The starting design was an antibody Fv aimed at the sulfur carrier protein ThiS from Microbulbifer.

Target: MRIFVNGEARIVEGSPDLASLLQQMEYSGETFAVAVNGDFVPRSEYPRTQIQDGDTLDVVAPVVGG

Starting Fv: VH: QVQLVQSGAEVKKPGSSVKVSCKASGGSLNNYLISWVRQAPGQGLEWMGWIYNVIGYANYAQKFQGRVIITADESSNTAYMELNSLKSEDTAVYYCAKVHFYDKDDDDYTYTWYLDIWGQGTMVTVSS VL: DIVLTQTPLSLPVSLGDQASISCRSSQSLLNSNGNNYLHWYLQKPGQSPKLLIYKASTRASGVPDRFSGSGSGTDFTLKISRVEAEDLGVYFCSQSLKFRSATFGAGTKLELK

Predicted complex (target, then binder):
């Protein structure tokens, strides 16, 4: 399937959930926020969020400022 | 603490463009997601877009798609918002603001965001 | 887009009064984990907006306990138990559920009678 991550097209094998997809793309740690098709996905919902063909992801790793 | 300092007030004619600067101090812009919000005189706040500076990834509110360009310059630690094809309805104070995401919490695995540090605002007046 | 409707638009008070401001959302802001993606800002005269309350009910650092937020889903309330002069200004609610279409309420002006 083809998806868009931060505006860039990516080819993804199979039909992963969001948790598996983030791991495949090497998004490690717990300091990022994800929106799927413009809606923020709670971290607890990643394993239950199925990624579909054409989905648009925003993946941001905000830094907690001083 | 991070501070955001914006460029000075501008007076523009309809049909022209404006580019407002937002300089960060106390940290690199690459570490931030910066949002732009405007406020017409006596009116509410209107979100325009944001930039995730570390990768140059910007998003715009649908209302401004095609008219707004949000950029950042790492070397000067400055973000910019350019609004084209100005109309009198674009007369407003333009703010830049740092997006704060709170991340993992023992009782909350939810990310949400709010604007925690705001620039002082830049008045842009569009008049013939 | 999510529409936030604030009432009242103007709230005249005397110092020491209790004040209550409503924010109604066109869509639920309640996440399945129980958090509401609704925030409150205060803009004092001549100043930039500043965060007051996030996640409907959590006060930001340095915000006095006379401010309290409540509500869930579509209906939210900000209360000020005893209005002080420094509390005067315009109060905005904001939603952060939609990353690419964040919105604000029209504002409620808290002003002296």
């Amino acid at each position: 399937m083809r998806i868009f991550v931060n505006g860039e097209a990516r080819i993804v094998e199979g039909s992963p959930d969001l948790a598996s997809l983030l791991q495949q793309m090497e998004y490690s740690g717990e300091t990022f926020a994800v929106a799927v098709n413009g809606d923020f996905v709670p971290r607890s919902e990643y394993p239950r969020t199925q990624i579909q063909d054409g989905d648009t992801l925003d993946v941001v790793a905000p830094v907690v400022g001083g | 603490q991070v501070q955001l300092v914006q460029s000075g007030a501008e007076v523009k004619k309809p049909g022209s463009s404006v580019k407002v600067s937002c300089k960060a101090s106390g940290g690199s812009l690459n570490n931030y997601l910066i949002s732009w919000v405007r406020q017409a005189p006596g009116q509410g706040l209107e979100w325009m877009g944001w930039i995730y500076n570390v990768i140059g990834y910007a998003n715009y509110a649908q209302k401004f798609q095609g008219r707004v360009i949000i950029t950042a310059d790492e070397s000067s630690n400055t973000a910019y918002m350019e609004l084209n094809s100005l109309k009198s309805e674009d007369t407003a104070v333009y703010y830049c603001a740092k997006v704060h995401f709170y991340d993992k919490d023992d009782d909350d695995y939810t990310y949400t965001w709010y604007l925690d540090i705001w620039g002082q605002g830049t008045m842009v007046t569009v008049s013939s | 887009d999510i529409v936030l409707t604030q009432t009242p638009l103007s709230l005249p008070v005397s110092l020491g009064d209790q004040a209550s401001i409503s924010c109604r959302s066109s869509q639920s802001l309640l996440n399945s984990n129980g958090n509401n993606y609704l925030h409150w800002y205060l803009q004092k005269p001549g100043q930039s907006p500043k965060l007051l309350i996030y996640k409907a009910s959590t006060r930001a650092s340095g915000v006095p306990d006379r401010f309290s937020g409540s509500g869930s889903g579509t209906d939210f309330t900000l209360k000020i138990s005893r209005v002080e002069a420094e509390d005067l200004g315009v109060y905005f609610c904001s939603q952060s559920l939609k990353f690419r279409s964040a919105t604000f309420g029209a504002g409620t002006k808290l002003e002296l009678k």

Every structure and outcome here was computed, and none was measured in an assay. Numbering is sequential along each chain; binder residues carry VH or VL, and unprefixed residues are the target's.

CDR-H1 and CDR-H2 lay against N6, G7, D58, V60 and V63, while CDR-H3 reached F32, A33, F40 and P62. CDR-L3 tucked VL F99 against A35 and F40, flanked by salt bridges to D39 and D58.

## Design 1

VH Y52F changed a tyrosine that rested on V60 and hydrogen-bonded to the A61 backbone. The variant was predicted to reduce binding. No reliable complex emerged, suggesting that the missing hydroxyl had helped anchor the loop.

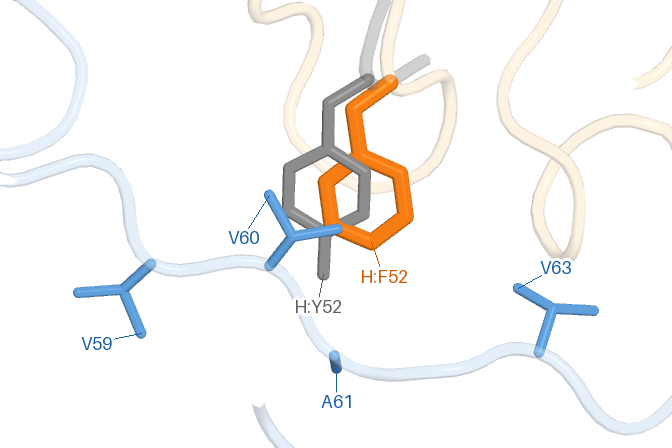
VH Y52F near V60 and A61, with the old side chain gray, the new one orange and target residues blue. The close-ups each come from a single predicted structure, whose polar contacts are dashed; the discussion ignores those that don't recur across predictions.

## Design 2

VH Y109L replaced a ring lying against R43. The prediction marked this as probably neutral. Leucine kept the contact, so aromaticity seemed unnecessary.

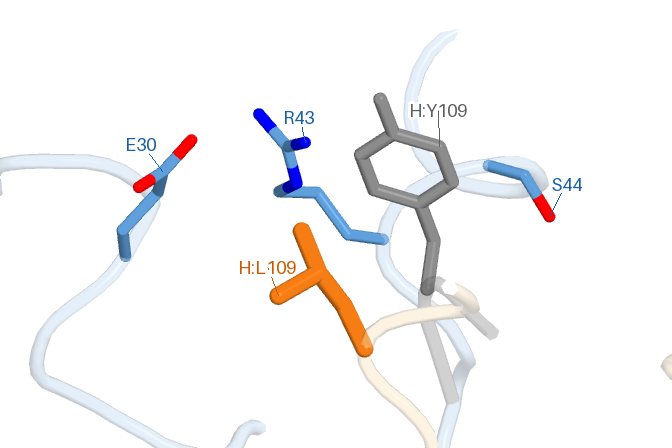
VH Y109L near E30, R43 and S44.

## Design 3

VH Y109Q put an amide in place of the same R43 contact. Its computed effect on binding was neutral. Glutamine held no lasting contact and VL K98 lost its packing against D39, so neither interaction looked essential.

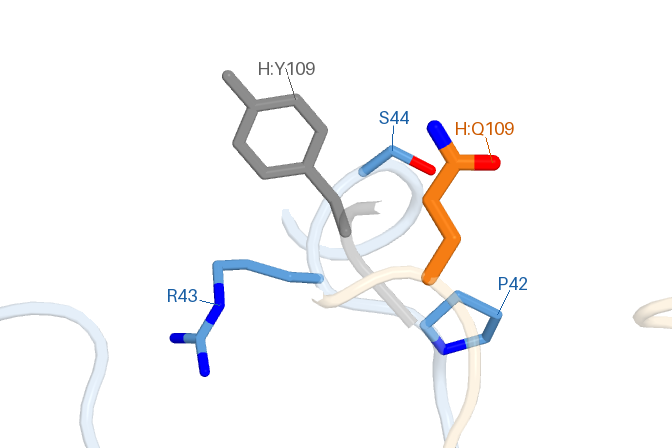
VH Y109Q near P42, R43 and S44.

## Design 4

VH Y52V and VH Y109P replaced the tyrosines contacting V60 and A61, and R43, respectively. The complex was predicted to weaken, and could not be placed reliably. Losing the A61 hydrogen bond again may have sufficed, though proline could also have distorted CDR-H3.

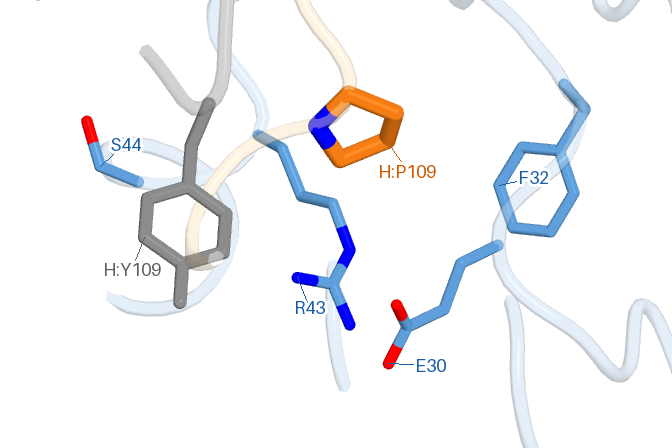
VH Y109P laid onto the earlier pose, near E30, F32 and R43.

## Design 5

VH L33F, Y57F, D103E and Y109F came together. VH L33 had touched V60, VH Y57 had met N6 and G7 and hydrogen-bonded to D58, VH D103 had no regular partner, and VH Y109 had touched R43. Binding was expected to be weaker. The geometry was unresolved; removing the hydroxyl that bonded D58 was one untested explanation.

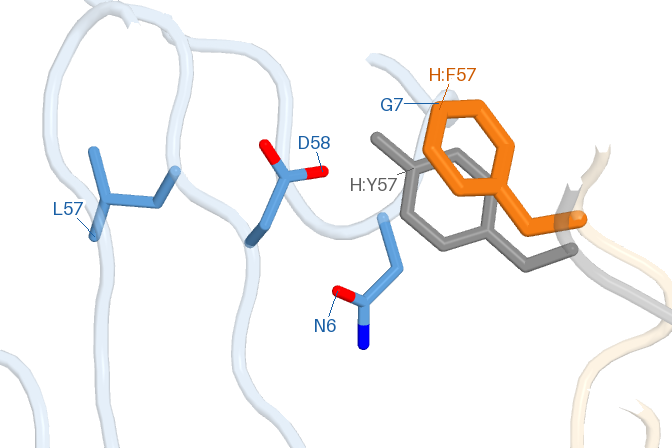
VH Y57F near N6, G7 and D58.

## Design 6

VH D103R reversed the charge of a residue without lasting target contacts. This binder was predicted to stick worse than the current lead. No dependable pose formed; repulsion from R43 or an altered loop was possible, but the contacts gave no answer.

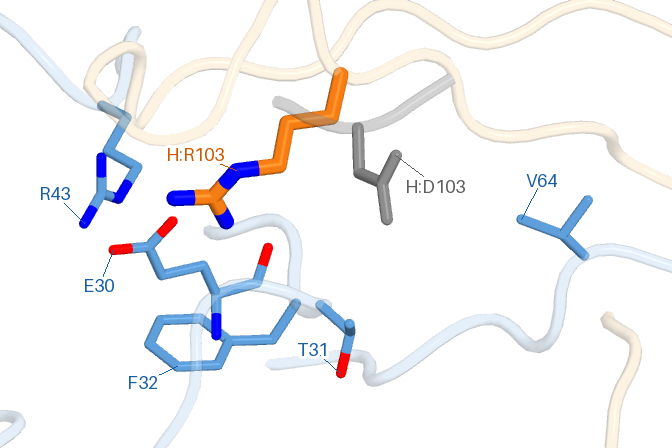
VH D103R laid onto the earlier pose, near E30, R43 and V64.

## Design 7

VH K104E changed a lysine with no stable partner, and VL R100N removed a salt bridge to D58. The pair was predicted to improve binding and became the current lead. VH E104 stayed unengaged, VL N100 grazed G38, and VL K98 gained packing there. Lower positive charge might have helped, but neither mutation was isolated.

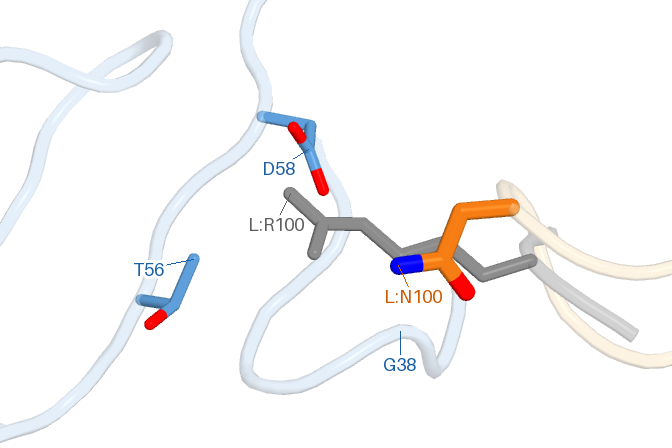
VL R100N near G38, T56 and D58.

## Design 8

VH N59E altered a residue brushing D58, and VH Y109R replaced a ring then touching E30 and R43. The prediction pointed to a much worse binder, with no trustworthy pose. Each mutation put like charges together, glutamate by D58 and arginine by R43, so either could have been responsible.

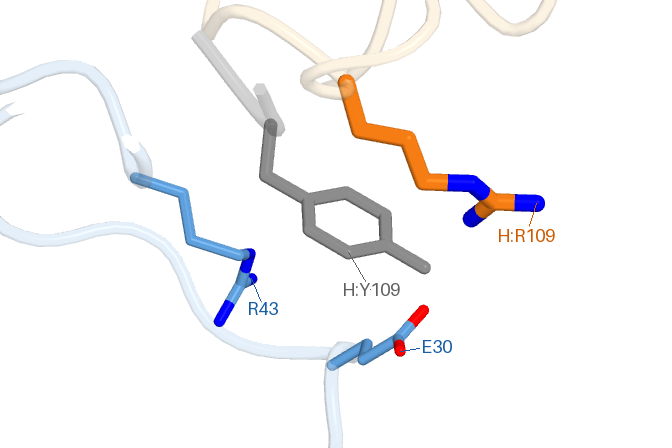
VH Y109R near E30 and R43.

## Design 9

VH F101L changed a ring against F40 and V60, and VH Y102H changed one with no persistent contact. The computed effect was favorable, and both were carried forward. Leucine kept F40, histidine stayed free, and VL K98 gained a hydrogen bond to the N37 backbone, while VH Y32 left V63. Smaller side chains may have let the loop settle better.

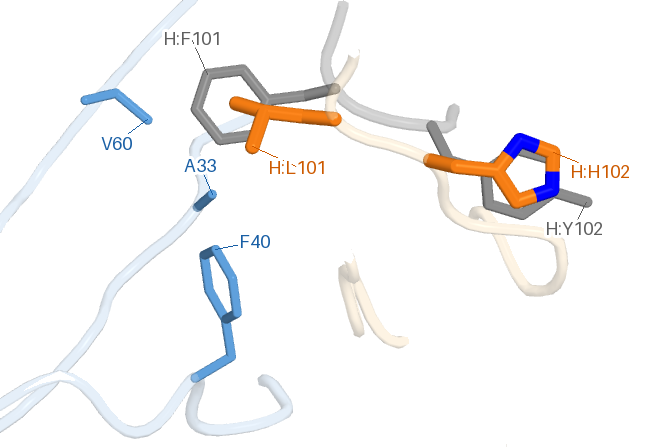
VH F101L and Y102H near A33, F40 and V60.

## Design 10

VL K98S shortened a lysine that bonded to the N37 backbone, touched G38 and formed a salt bridge with D39. The modelled complex weakened. Serine managed one hydrogen bond to the G38 backbone, and VH D108 left P42. In this pose, that probably did not repay the lost contacts.

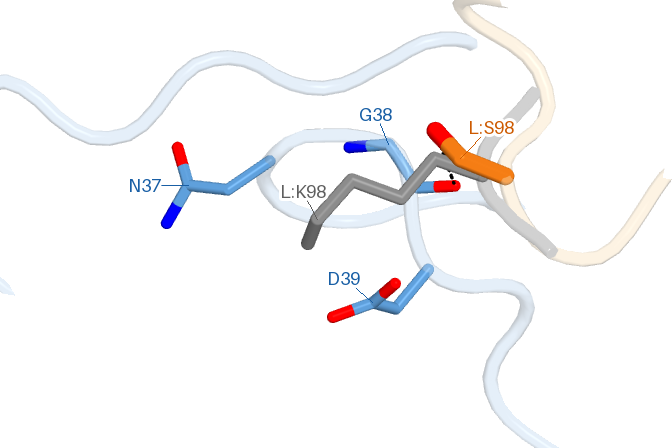
VL K98S near N37, G38 and D39.

## Design 11

VH Y32W and H100A changed two unengaged residues. Alongside them, VL K98S removed the lysine spanning N37 to D39, and VL N100R replaced an asparagine skimming N37 and G38. Binding was expected to be tighter, making this the current lead.

The Fv repositioned. VH W32 met V63, VH A100 brushed V63 to G65, and VH K98 bonded to the V64 backbone. VL R100 regained the D58 salt bridge, while VL S98 only grazed G38. Since VL K98S alone had been unfavorable, the other mutations apparently compensated, perhaps by engaging the target's C-terminal tail.

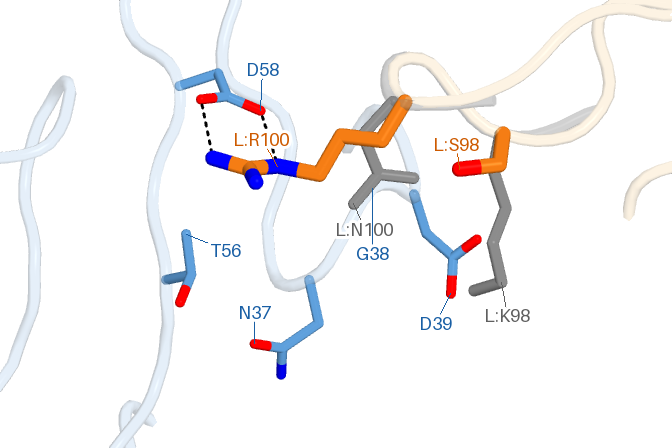
VL K98S and N100R near G38, D39 and D58.

## Design 12

VH Y57L removed the ring contacting N6, G7 and D58, and VH Y111A removed one that bonded to the F32 backbone and covered A33, F40 and P62. This binder was predicted to stick far worse than the current lead. No credible complex remained, plausibly because two broad contacts and their hydrogen bonds vanished together.

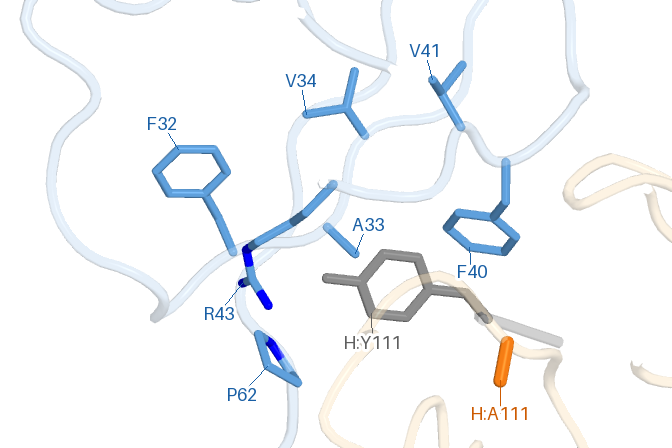
VH Y111A near F32, A33, F40 and P62.

## Design 13

VH H102Y replaced a histidine that now touched V64 and shared a backbone hydrogen bond with G65; VH Y114I replaced a ring grazing G65. The pair was predicted to reduce binding. In a rearranged complex, VH Y102 turned to T31, F32 and A33, VH I114 was unengaged, and VH K98 lost V64. The new contacts apparently could not replace the grip on the tail.

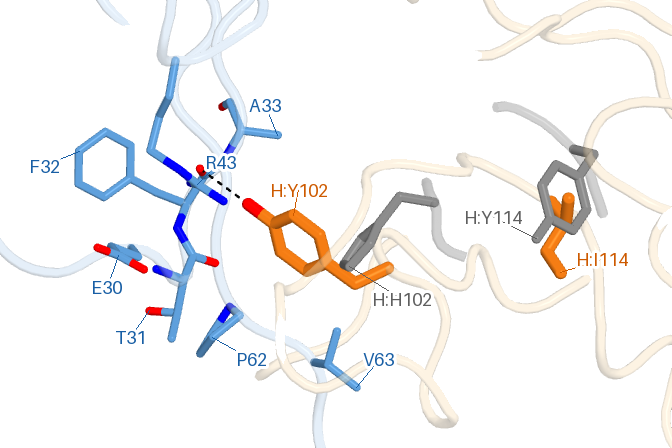
VH H102Y and Y114I near T31, F32, A33 and P62.

## Design 14

VL Y37A trimmed a CDR-L1 tyrosine with no consistent target contact. The prediction indicated a better binder, which became the current lead. Alanine made no contact either, but VL S32 bonded to the F40 backbone, VL N33 met P42 and VH W113 met F40, although VH W32 left V63. Removing bulk probably let neighboring residues approach.

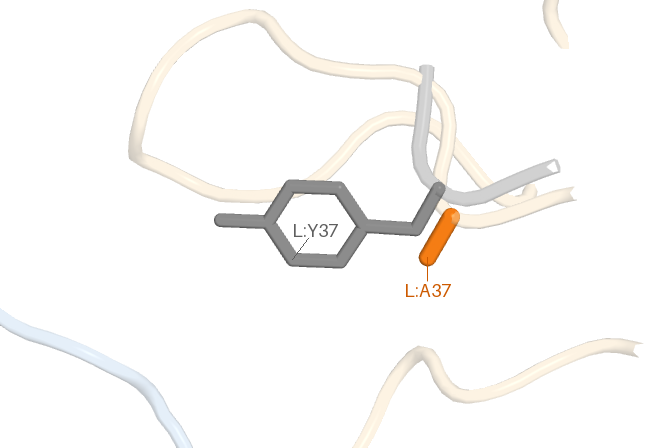
VL Y37A, with no target residue close enough to be drawn.

## Design 15

VH L101G removed a side chain against F40 and P62, at a position backbone-bonded to V63; VH D103L changed a residue skimming V64 and G65. The computed effect was strongly detrimental. The binder moved: glycine lost contact, VH L103 spread over F32, A33 and V60 to P62, and VH K98 and H102 lost their bonds to V64 and P62. A looser loop with a new hydrophobe may have slipped out of register.

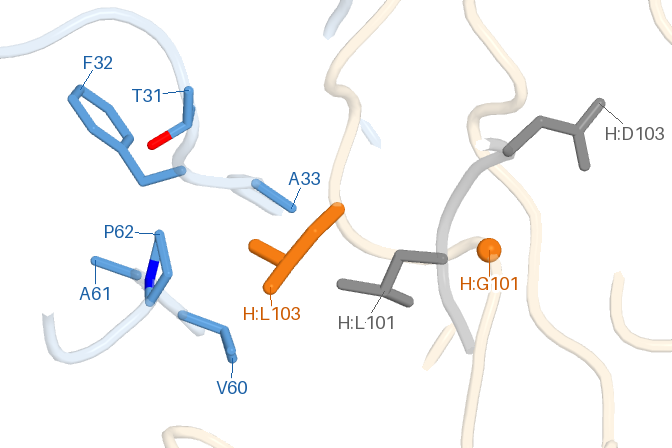
VH D103L and L101G, with the old binder laid onto the new pose, near F32, A33 and P62.

## Design 16

VH A100H enlarged a residue brushing V63 to G65, and VH Y111F changed the ring against A33, F40 and P62. The complex was predicted to weaken. Phenylalanine kept all three contacts and histidine grazed the tail, but hydrogen bonds to V63 and V64 disappeared. Crowding by histidine seemed plausible, though it was not tested alone.

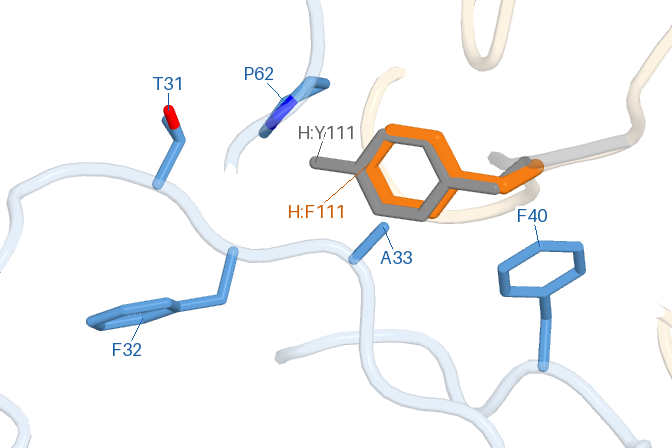
VH Y111F near A33, F40 and P62.

## Design 17

VH L33R put a charge where leucine had rested on V60. Binding was expected to be weaker. Arginine only skimmed N6, V59 and V60, the binder shifted, and VH Y52 lost both V60 and its bond to A61. A long, charged side chain evidently suited this nonpolar spot poorly.

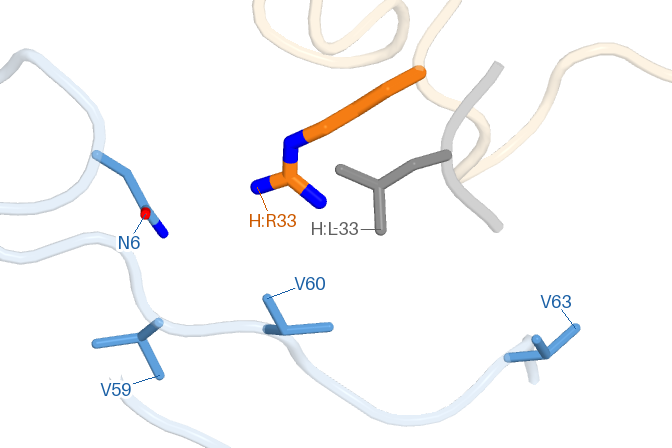
VH L33R near N6, V59 and V60.

## Design 18

VH L33I, A100L and D103Y were combined with VL S61T. The old residues had, respectively, touched V60, brushed V63 to G65, skimmed V64 and G65, and backbone-bonded to G66. This binder was predicted to stick worse than the current lead. Isoleucine kept V60, but leucine and tyrosine made only glancing contacts, and hydrogen bonds to P62, V64 and G66 were lost. Added bulk may have displaced the tail.

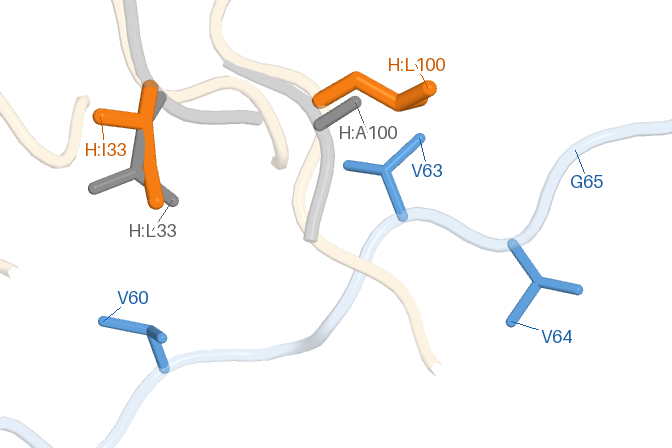
VH A100L and L33I near V60, V63, V64 and G65.

## What the predictions favor

Design 14 was the best overall, with a confidently modelled interface and far better predicted binding than the start. It carried VH Y32W, H100A, F101L, Y102H and K104E, plus VL Y37A and K98S.

Final Fv: VH: QVQLVQSGAEVKKPGSSVKVSCKASGGSLNNWLISWVRQAPGQGLEWMGWIYNVIGYANYAQKFQGRVIITADESSNTAYMELNSLKSEDTAVYYCAKVALHDEDDDDYTYTWYLDIWGQGTMVTVSS VL: DIVLTQTPLSLPVSLGDQASISCRSSQSLLNSNGNNALHWYLQKPGQSPKLLIYKASTRASGVPDRFSGSGSGTDFTLKISRVEAEDLGVYFCSQSLSFRSATFGAGTKLELK

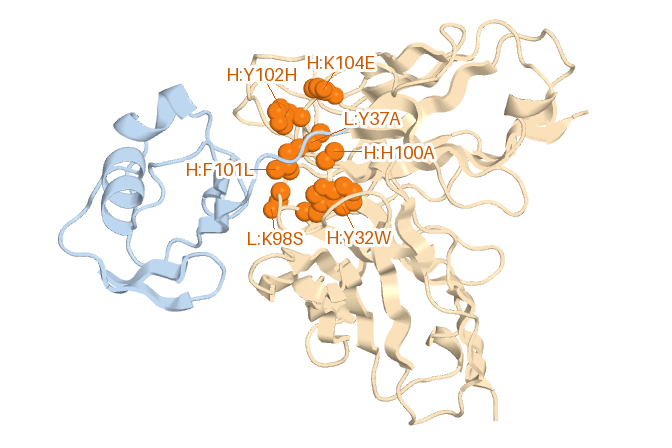
The final complex, with the target pale blue, the binder pale orange and side chains differing from the start as orange spheres.

The predictions favored nonpolar cover for A33, A35, F40, V60 and P62, supplied by VH L33, L101, Y111 and W113 and VL F99. They favored tyrosines at VH 52 and 57, whose hydroxyls could reach A61 and D58, with direct evidence only for VH 52. VL R100 also paired with D58, though an earlier lead managed without it.

Along the tail, they favored hydrogen bonds to the target backbone from VH K98, L101, H102 and D116 and VL S61, with small side chains at VH 100 and VL 37 apparently leaving room. VH 109 tolerated leucine or glutamine. The things to avoid were arginine at VH 33 or 103 and, less certainly because those mutations came in groups, like charges beside D58 or R43, glycine at VH 101, and extra bulk against the tail.